The starting design is a nanobody that lays its framework and binding loops (CDRs) against a largely loop-built surface of a TfuA-like core domain-containing protein from Bradyrhizobium. All structures and binding effects here are computed, and none has been tested by experiment.

Target sequence: MNRPDAAAPIADPVASPRMIVFAGPSITESEMRKHAVATYAAPVRRGDLADLDDYDTVVIVDGEFGQSLSVSPKEILGLLARGKTVIGASSMGALRASELDRSGMLGIGWVYDYFRRSVVRRDADVALVYSPFDMKPITVPMVDLEYWMEGASRAGLISRPDRARLLKAGRSIFFADRTPDRLMEALHRAVGASMLKTLLAFSDGVVPDVKSRDAVEAVRFGASRSARARDQG

Starting nanobody: DVQLVESGGGLVQAGGSLRLSCAASGFTVGFFGMYWGRQAPGKGREWVSGIISPAGSIAYASSVKGRFTISRDNAKNTLYLQMNNLKPEDTALYYCAKGGSSIGGSYYWGQGTQVTVSS

Co-folded model of the target and the binder:
Amino acid sequence: MNRPDAAAPIADPVASPRMIVFAGPSITESEMRKHAVATYAAPVRRGDLADLDDYDTVVIVDGEFGQSLSVSPKEILGLLARGKTVIGASSMGALRASELDRSGMLGIGWVYDYFRRSVVRRDADVALVYSPFDMKPITVPMVDLEYWMEGASRAGLISRPDRARLLKAGRSIFFADRTPDRLMEALHRAVGASMLKTLLAFSDGVVPDVKSRDAVEAVRFGASRSARARDQG
Amino acid sequence: DVQLVESGGGLVQAGGSLRLSCAASGFTVGFFGMYWGRQAPGKGREWVSGIISPAGSIAYASSVKGRFTISRDNAKNTLYLQMNNLKPEDTALYYCAKGGSSIGGSYYWGQGTQVTVSS
């Protein structure tokens, strides 16, 4: 029998929360609690949306990928048909919002905008491996690299050919192998030490975490919508 | 039933080495992501290392990179963590974990093995 550690249960908000947030590597429960009173749930899986009668607002950030595990557009449309506010950001949520925003799903953040701009929406671009112990990312998703390169390009630090070369280098690494070390080696090979040093200086020495930034924004937005819904009742 | 039994912990002086083992039963180690984590007194669990894909992709937390080596022996159905140049901050209860398949599945943890590094 698998058993989590003996740490005390996190005290849940009393039955007042009307918002549920499905997340994992994009935002921790402790970080979410800095911005909203809401139920924190693990990455969304198929079937998880069936019994959400207690909630007015559903924020989908992280989700399980895979044909038999991933939450379907049909499940989300069902929530929308029942009058729920459904918000997507960061990862699975951003992808679904880009597919369903014209059907009433709300998309928040850079990753959502990225998918909206794309002719072909690649779910692999948000895929990463994360730790079962603390939910922290072990690998770097392509959306972080895309966000980083877009920022560097807008700052005038890289040319269009260099941006293309950097993105191709990152994309050539299978998502489960795209550790920071392997990513840095590939980028170094693509553009050399001088350019890579410039890129790291631009981002304060780290690859930016756009999924976390978007998750905070989505949680804040959802909290404001949940408060308004409660006041209208 | 899935079981994970950690062993090899103990008391060791700073700079020393230990090798942890995780004997698995109820599944085949080579088909799953396999991980080491630890919990120091008064702190939350943290990830240490993992063999994160069946193809053998390996990653380490920055605090242990270069000092720890994860490996597995599929014939013995066992995961290992070789810990070298140990430091007092490595003192923790060390856990082995089984991840799900690429399609999904449950995470399982063992009871842990204590590592204590004296200064």

Numbering is sequential along each chain, not by an antibody scheme. Binder R45, W47, Y95, A97 and W109 gather around target F133, while binder Y35 and Y107 meet target P132. In CDR2, I52 rests on target V129 and I138, and S57 hydrogen-bonds to target D177. Binder K65 forms a salt bridge with target D181.

The first mutant combines I58T in CDR2 with G99L and I103S in CDR3. I58 grazes target T179, I103 grazes target F65, and G99 has no steady partner. Predicted affinity is lower than for the start. No reliable binding pose emerges, so contacts cannot explain the loss.

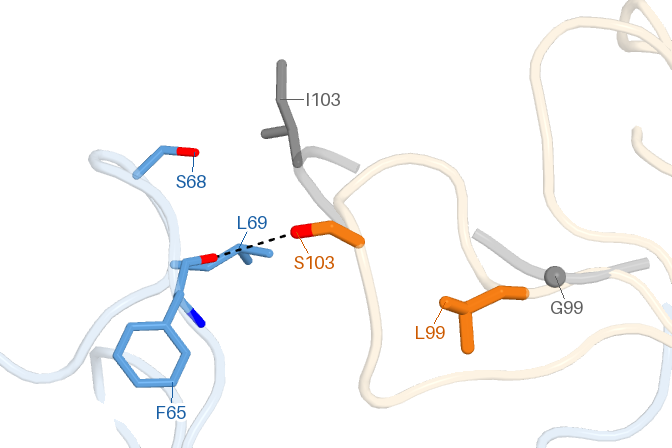
I103S and G99L near target F65, S68 and L69, with old side chains gray, new ones orange and target residues blue. Only one of the repeated predictions is pictured each time, with dashes for its possible hydrogen bonds; the text follows the consensus of the predictions, so the two can differ.

A59R, I103F and G104K enlarge three residues that lightly touch the target: A59 at target I138 and T179, I103 at target F65, and G104 at target L69. This mutant also has lower predicted affinity. Its placement is uncertain, and the effects of added bulk and charge cannot be separated.

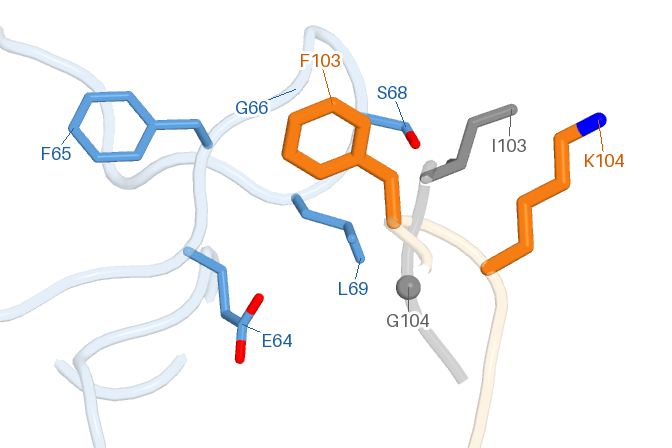
I103F and G104K, laid onto the earlier pose, near target E64, F65 and L69.

S57T adds a methyl group to the CDR2 serine that hydrogen-bonds to target D177. Predicted affinity is much higher, and this mutant becomes the running best. T57 keeps that bond and adds both packing and a hydrogen bond with target R182, while binder S53 settles against target A176. The branched side chain probably fills space and holds the hydroxyl where it can reach both charged partners.

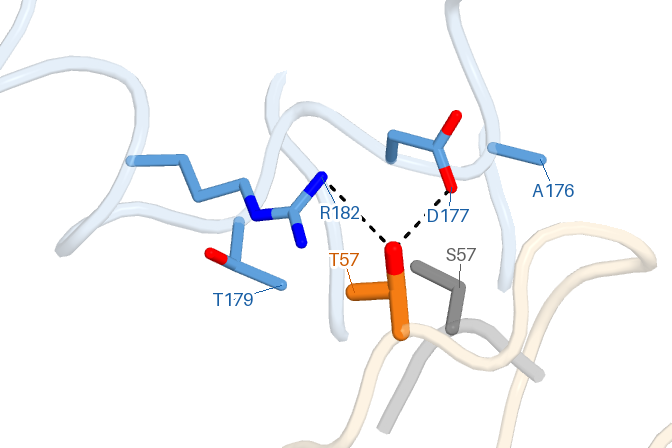
S57T among target A176, D177, T179 and R182.

The next mutant carries T57S, I103S and S106F. In the running best, T57 bridges target D177 and R182, I103 lies against target F175, and S106 makes no lasting contact. Predicted affinity falls sharply. S57 loses target R182, whereas S103 still meets target F175 and F106 finds no partner. The reversal at 57 is the likeliest cause, given its effect in isolation.

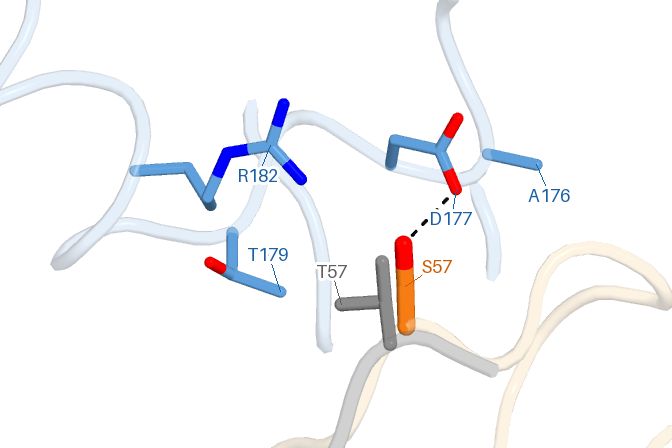
T57S beside target D177 and R182.

I52Y is then combined with T57S and I103S, altering the residue that rests on target V129 and I138 along with those same two sites. Predicted affinity is far lower, and the model settles on no dependable pose. Losing T57 could suffice, which leaves the tyrosine's share unknown.

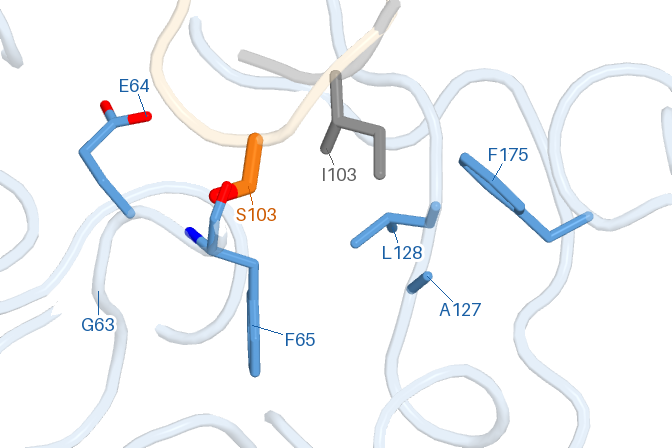
I103S, laid onto the earlier pose, near target F65, L128 and F175.

Y35L, S53H and A97W touch all three CDRs. Y35 covers target P132 and I138, S53 meets target A176 and hydrogen-bonds to target D177, and A97 abuts target F133. The result is much lower predicted affinity, without a trustworthy pose. Larger rings at 53 or 97 may crowd the interface, though neither is tested alone.

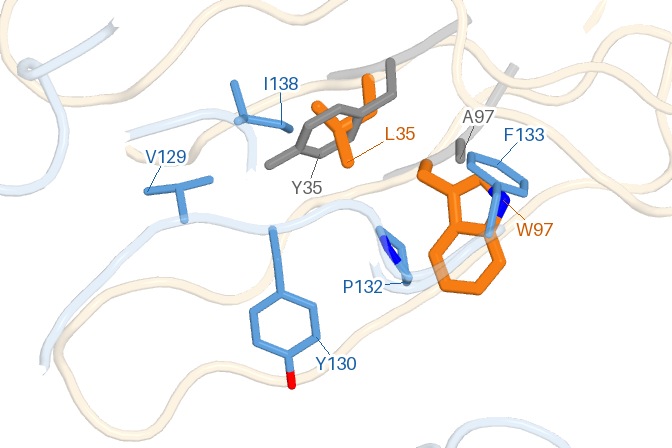
Y35L and A97W near target P132, F133 and I138.

Y35R and S53K place positive charges at two of those contacts, while G104S changes a glycine that brushes target E64. Again predicted affinity drops steeply. The binding geometry is unresolved, but the loss of the small hydroxyl side chain at 53 is shared with the preceding mutant.

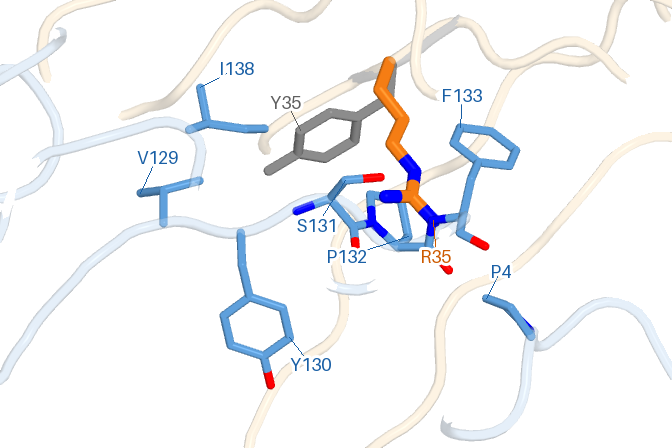
Y35R, laid onto the earlier pose, near target P132, F133 and I138.

Y108E replaces a CDR3 tyrosine that has no stable contact with the target. Predicted affinity is essentially unchanged, and the edit is not kept. The glutamate is equally unengaged, suggesting that this position contributes little to recognition.

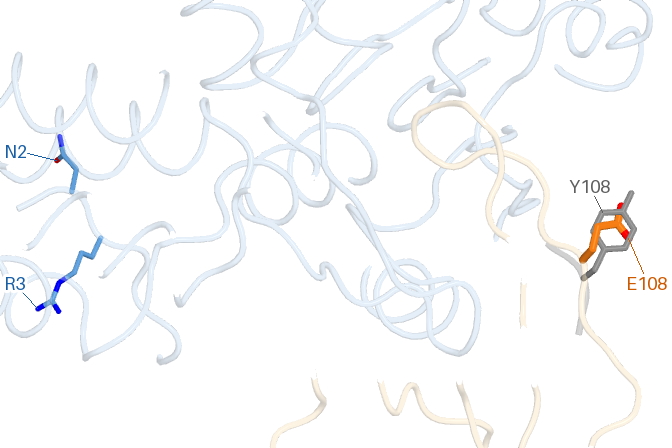
Y108E near target N2 and R3.

I52F, A55G and I58T all lie in CDR2. I52 sits on target V129 and I138, A55 skims target D177, and I58 now has no steady partner. Together they give much lower predicted affinity. F52 retains both partners, but binder S53 loses target A176 and D177, and T57 no longer packs against target R182. The larger ring or the more flexible glycine may unsettle the loop.

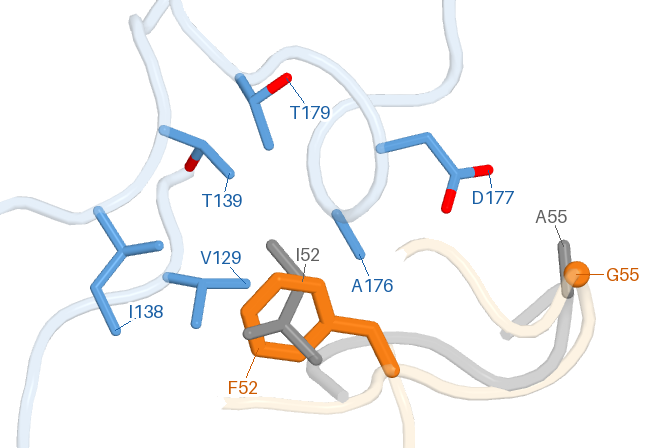
I52F and A55G near target V129, I138 and D177.

I52W alone changes that same isoleucine over target V129 and I138. Predicted affinity is far lower. The tryptophan keeps these contacts, reaches target T179 and hydrogen-bonds to the backbone of target A176. However, binder S53 loses both its partners, and binder W47 loses a backbone hydrogen bond to target D134. A large ring here appears to gain contacts by displacing other parts of the binder, which is consistent with the tyrosine and phenylalanine mutants.

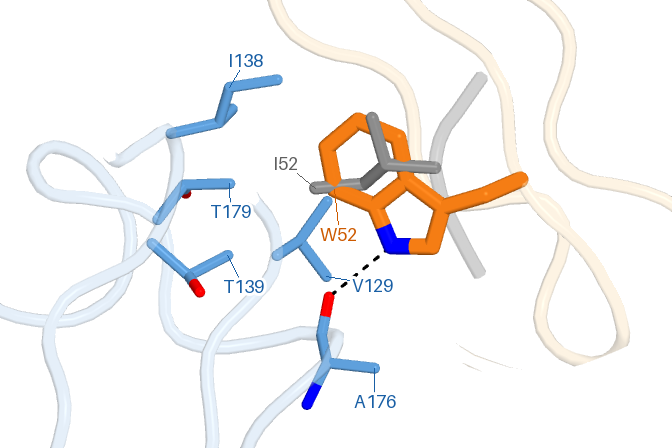
I52W among target V129, I138, A176 and T179.

S53V, G104Y and Y108F alter the serine bonded to target D177, the glycine beside target E64 and the unengaged tyrosine. A large fall in predicted affinity follows. Y104 reaches target F65, and binder I52 and P54 pick up target A176 and F174, respectively. Yet V53 cannot make the serine's hydrogen bond, I52 leaves target I138, and T57 loses its packing against target R182. The new nonpolar contacts seem not to repay the disturbance of CDR2.

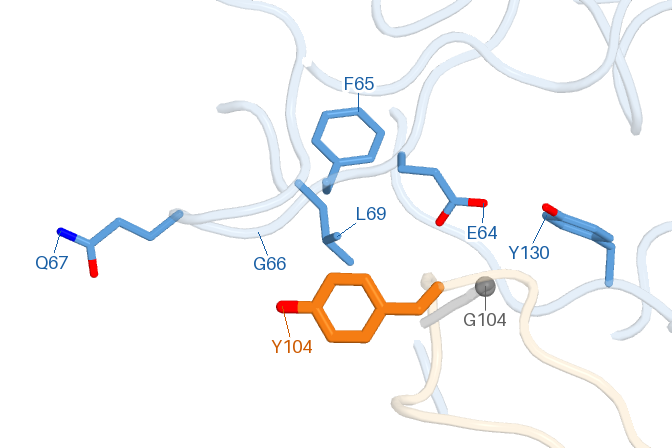
G104Y near target E64, F65 and L69.

Y35L, I103M and Y107E replace two tyrosines that touch target P132 and the isoleucine on target F175. Predicted affinity holds about level, and the running best stays. L35 keeps target P132 but not I138, while M103 and E107 have no steady partners. The lost contacts seem dispensable, unless the edits offset one another.

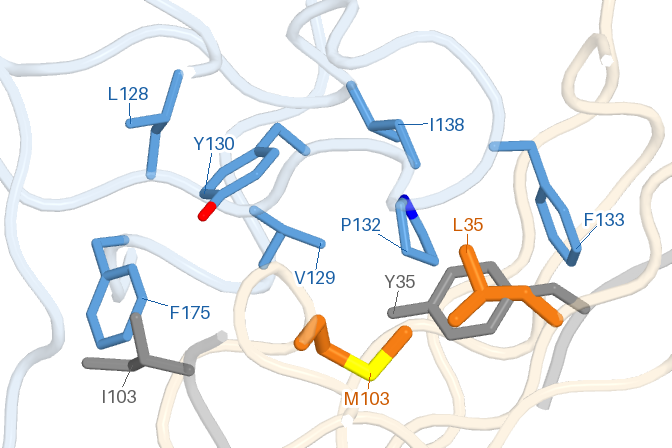
Y35L and I103M near target P132, I138 and F175.

F31S, Y35E and G100L change the tyrosine over target P132 and I138 and two residues without lasting contacts. Predicted affinity is higher, and all three edits join T57 in the running best. S31 remains unengaged and E35 keeps target P132. L100 lies against target Y130 and P132 and forms a backbone-to-backbone hydrogen bond with Y130. Binder S101 gains target V129 and F175, and binder S102 bonds to the backbone of target F65, although I52 releases target V129. Leucine plausibly anchors a loop that glycine leaves mobile, but no mutant isolates its contribution.

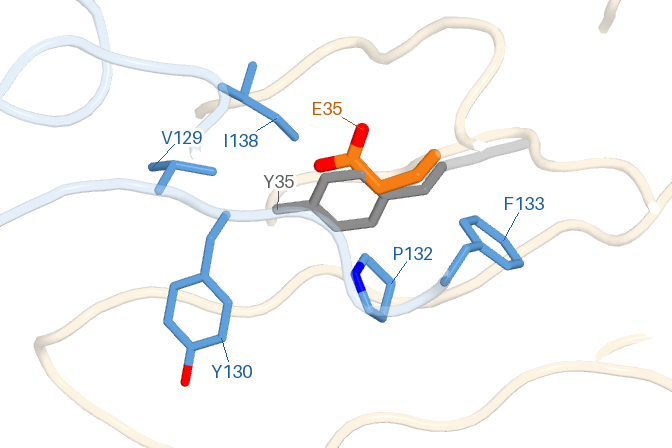
Y35E near target Y130, P132 and I138.

S53L exchanges the serine at target A176 and D177 for a larger, nonpolar residue. Predicted affinity is much lower. L53 only grazes target A176, and the bond to D177 is gone. Binder I52 trades target I138 for V129 and A176, and in CDR3, L100 loses its backbone bond. Together with the histidine, lysine and valine mutants, this suggests that the site favors a small hydrogen-bond donor.

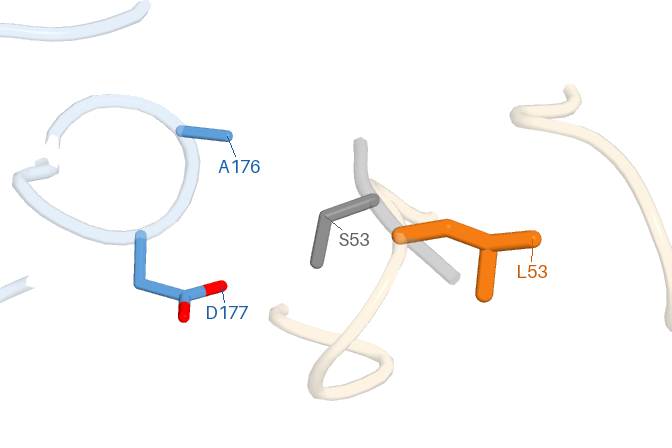
S53L beside target A176 and D177.

S102D puts a charge on a serine that nestles against target F65 and A127 and hydrogen-bonds to the backbones of target F65 and L128. Predicted affinity is lower. D102 touches only target F175, while binder L100 loses its bond to target Y130 and its contact with P132, and binder S101 leaves target V129. Aspartate cannot donate a hydrogen bond as the hydroxyl does, and its charge is probably ill suited to lying so close to the target's backbone.

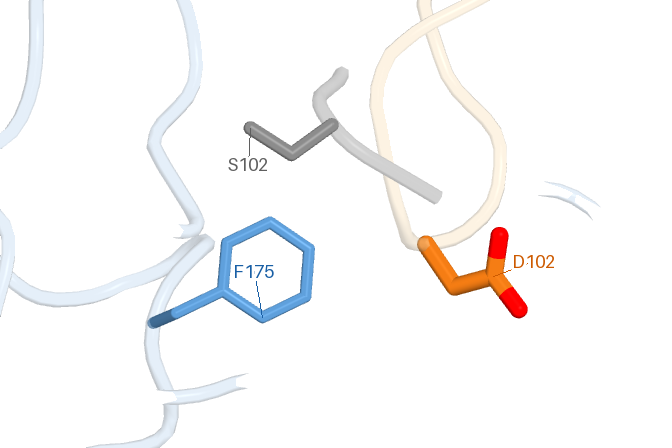
S102D near target F175, with the old binder laid onto the new pose.

The best design overall carries F31S, Y35E, S57T and G100L, and has a confidently modeled interface and much higher predicted affinity than the start.

Final nanobody: DVQLVESGGGLVQAGGSLRLSCAASGFTVGSFGMEWGRQAPGKGREWVSGIISPAGTIAYASSVKGRFTISRDNAKNTLYLQMNNLKPEDTALYYCAKGLSSIGGSYYWGQGTQVTVSS

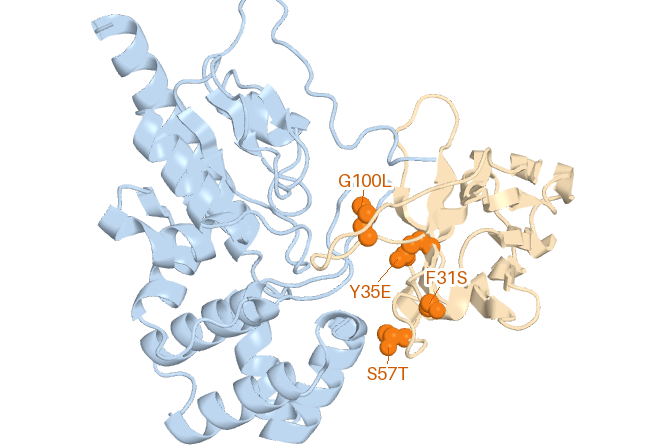
The final complex, with the target pale blue, the binder pale orange and side chains that differ from the start as orange spheres.

The predictions favor a binder that meets target A176, D177 and R182 with compact hydroxyl side chains, serine at 53 and threonine at 57, supported by isoleucine at 52. They also favor a CDR3 that pairs backbones with target F65, G66, L128 and Y130, with serine at 102 and probably leucine at 100. Binder R45, W47, Y95, A97 and W109 cover the target loop around F133, and binder K65 pairs with target D181, though none is tested singly. Binder positions 35, 103, 107 and 108 appear to tolerate some change. The changes to avoid, according to the models, are aromatic rings at 52, larger or nonpolar residues at 53, a return to serine at 57 and aspartate at 102. Added packing is not expected to help when it costs the existing hydrogen bonds.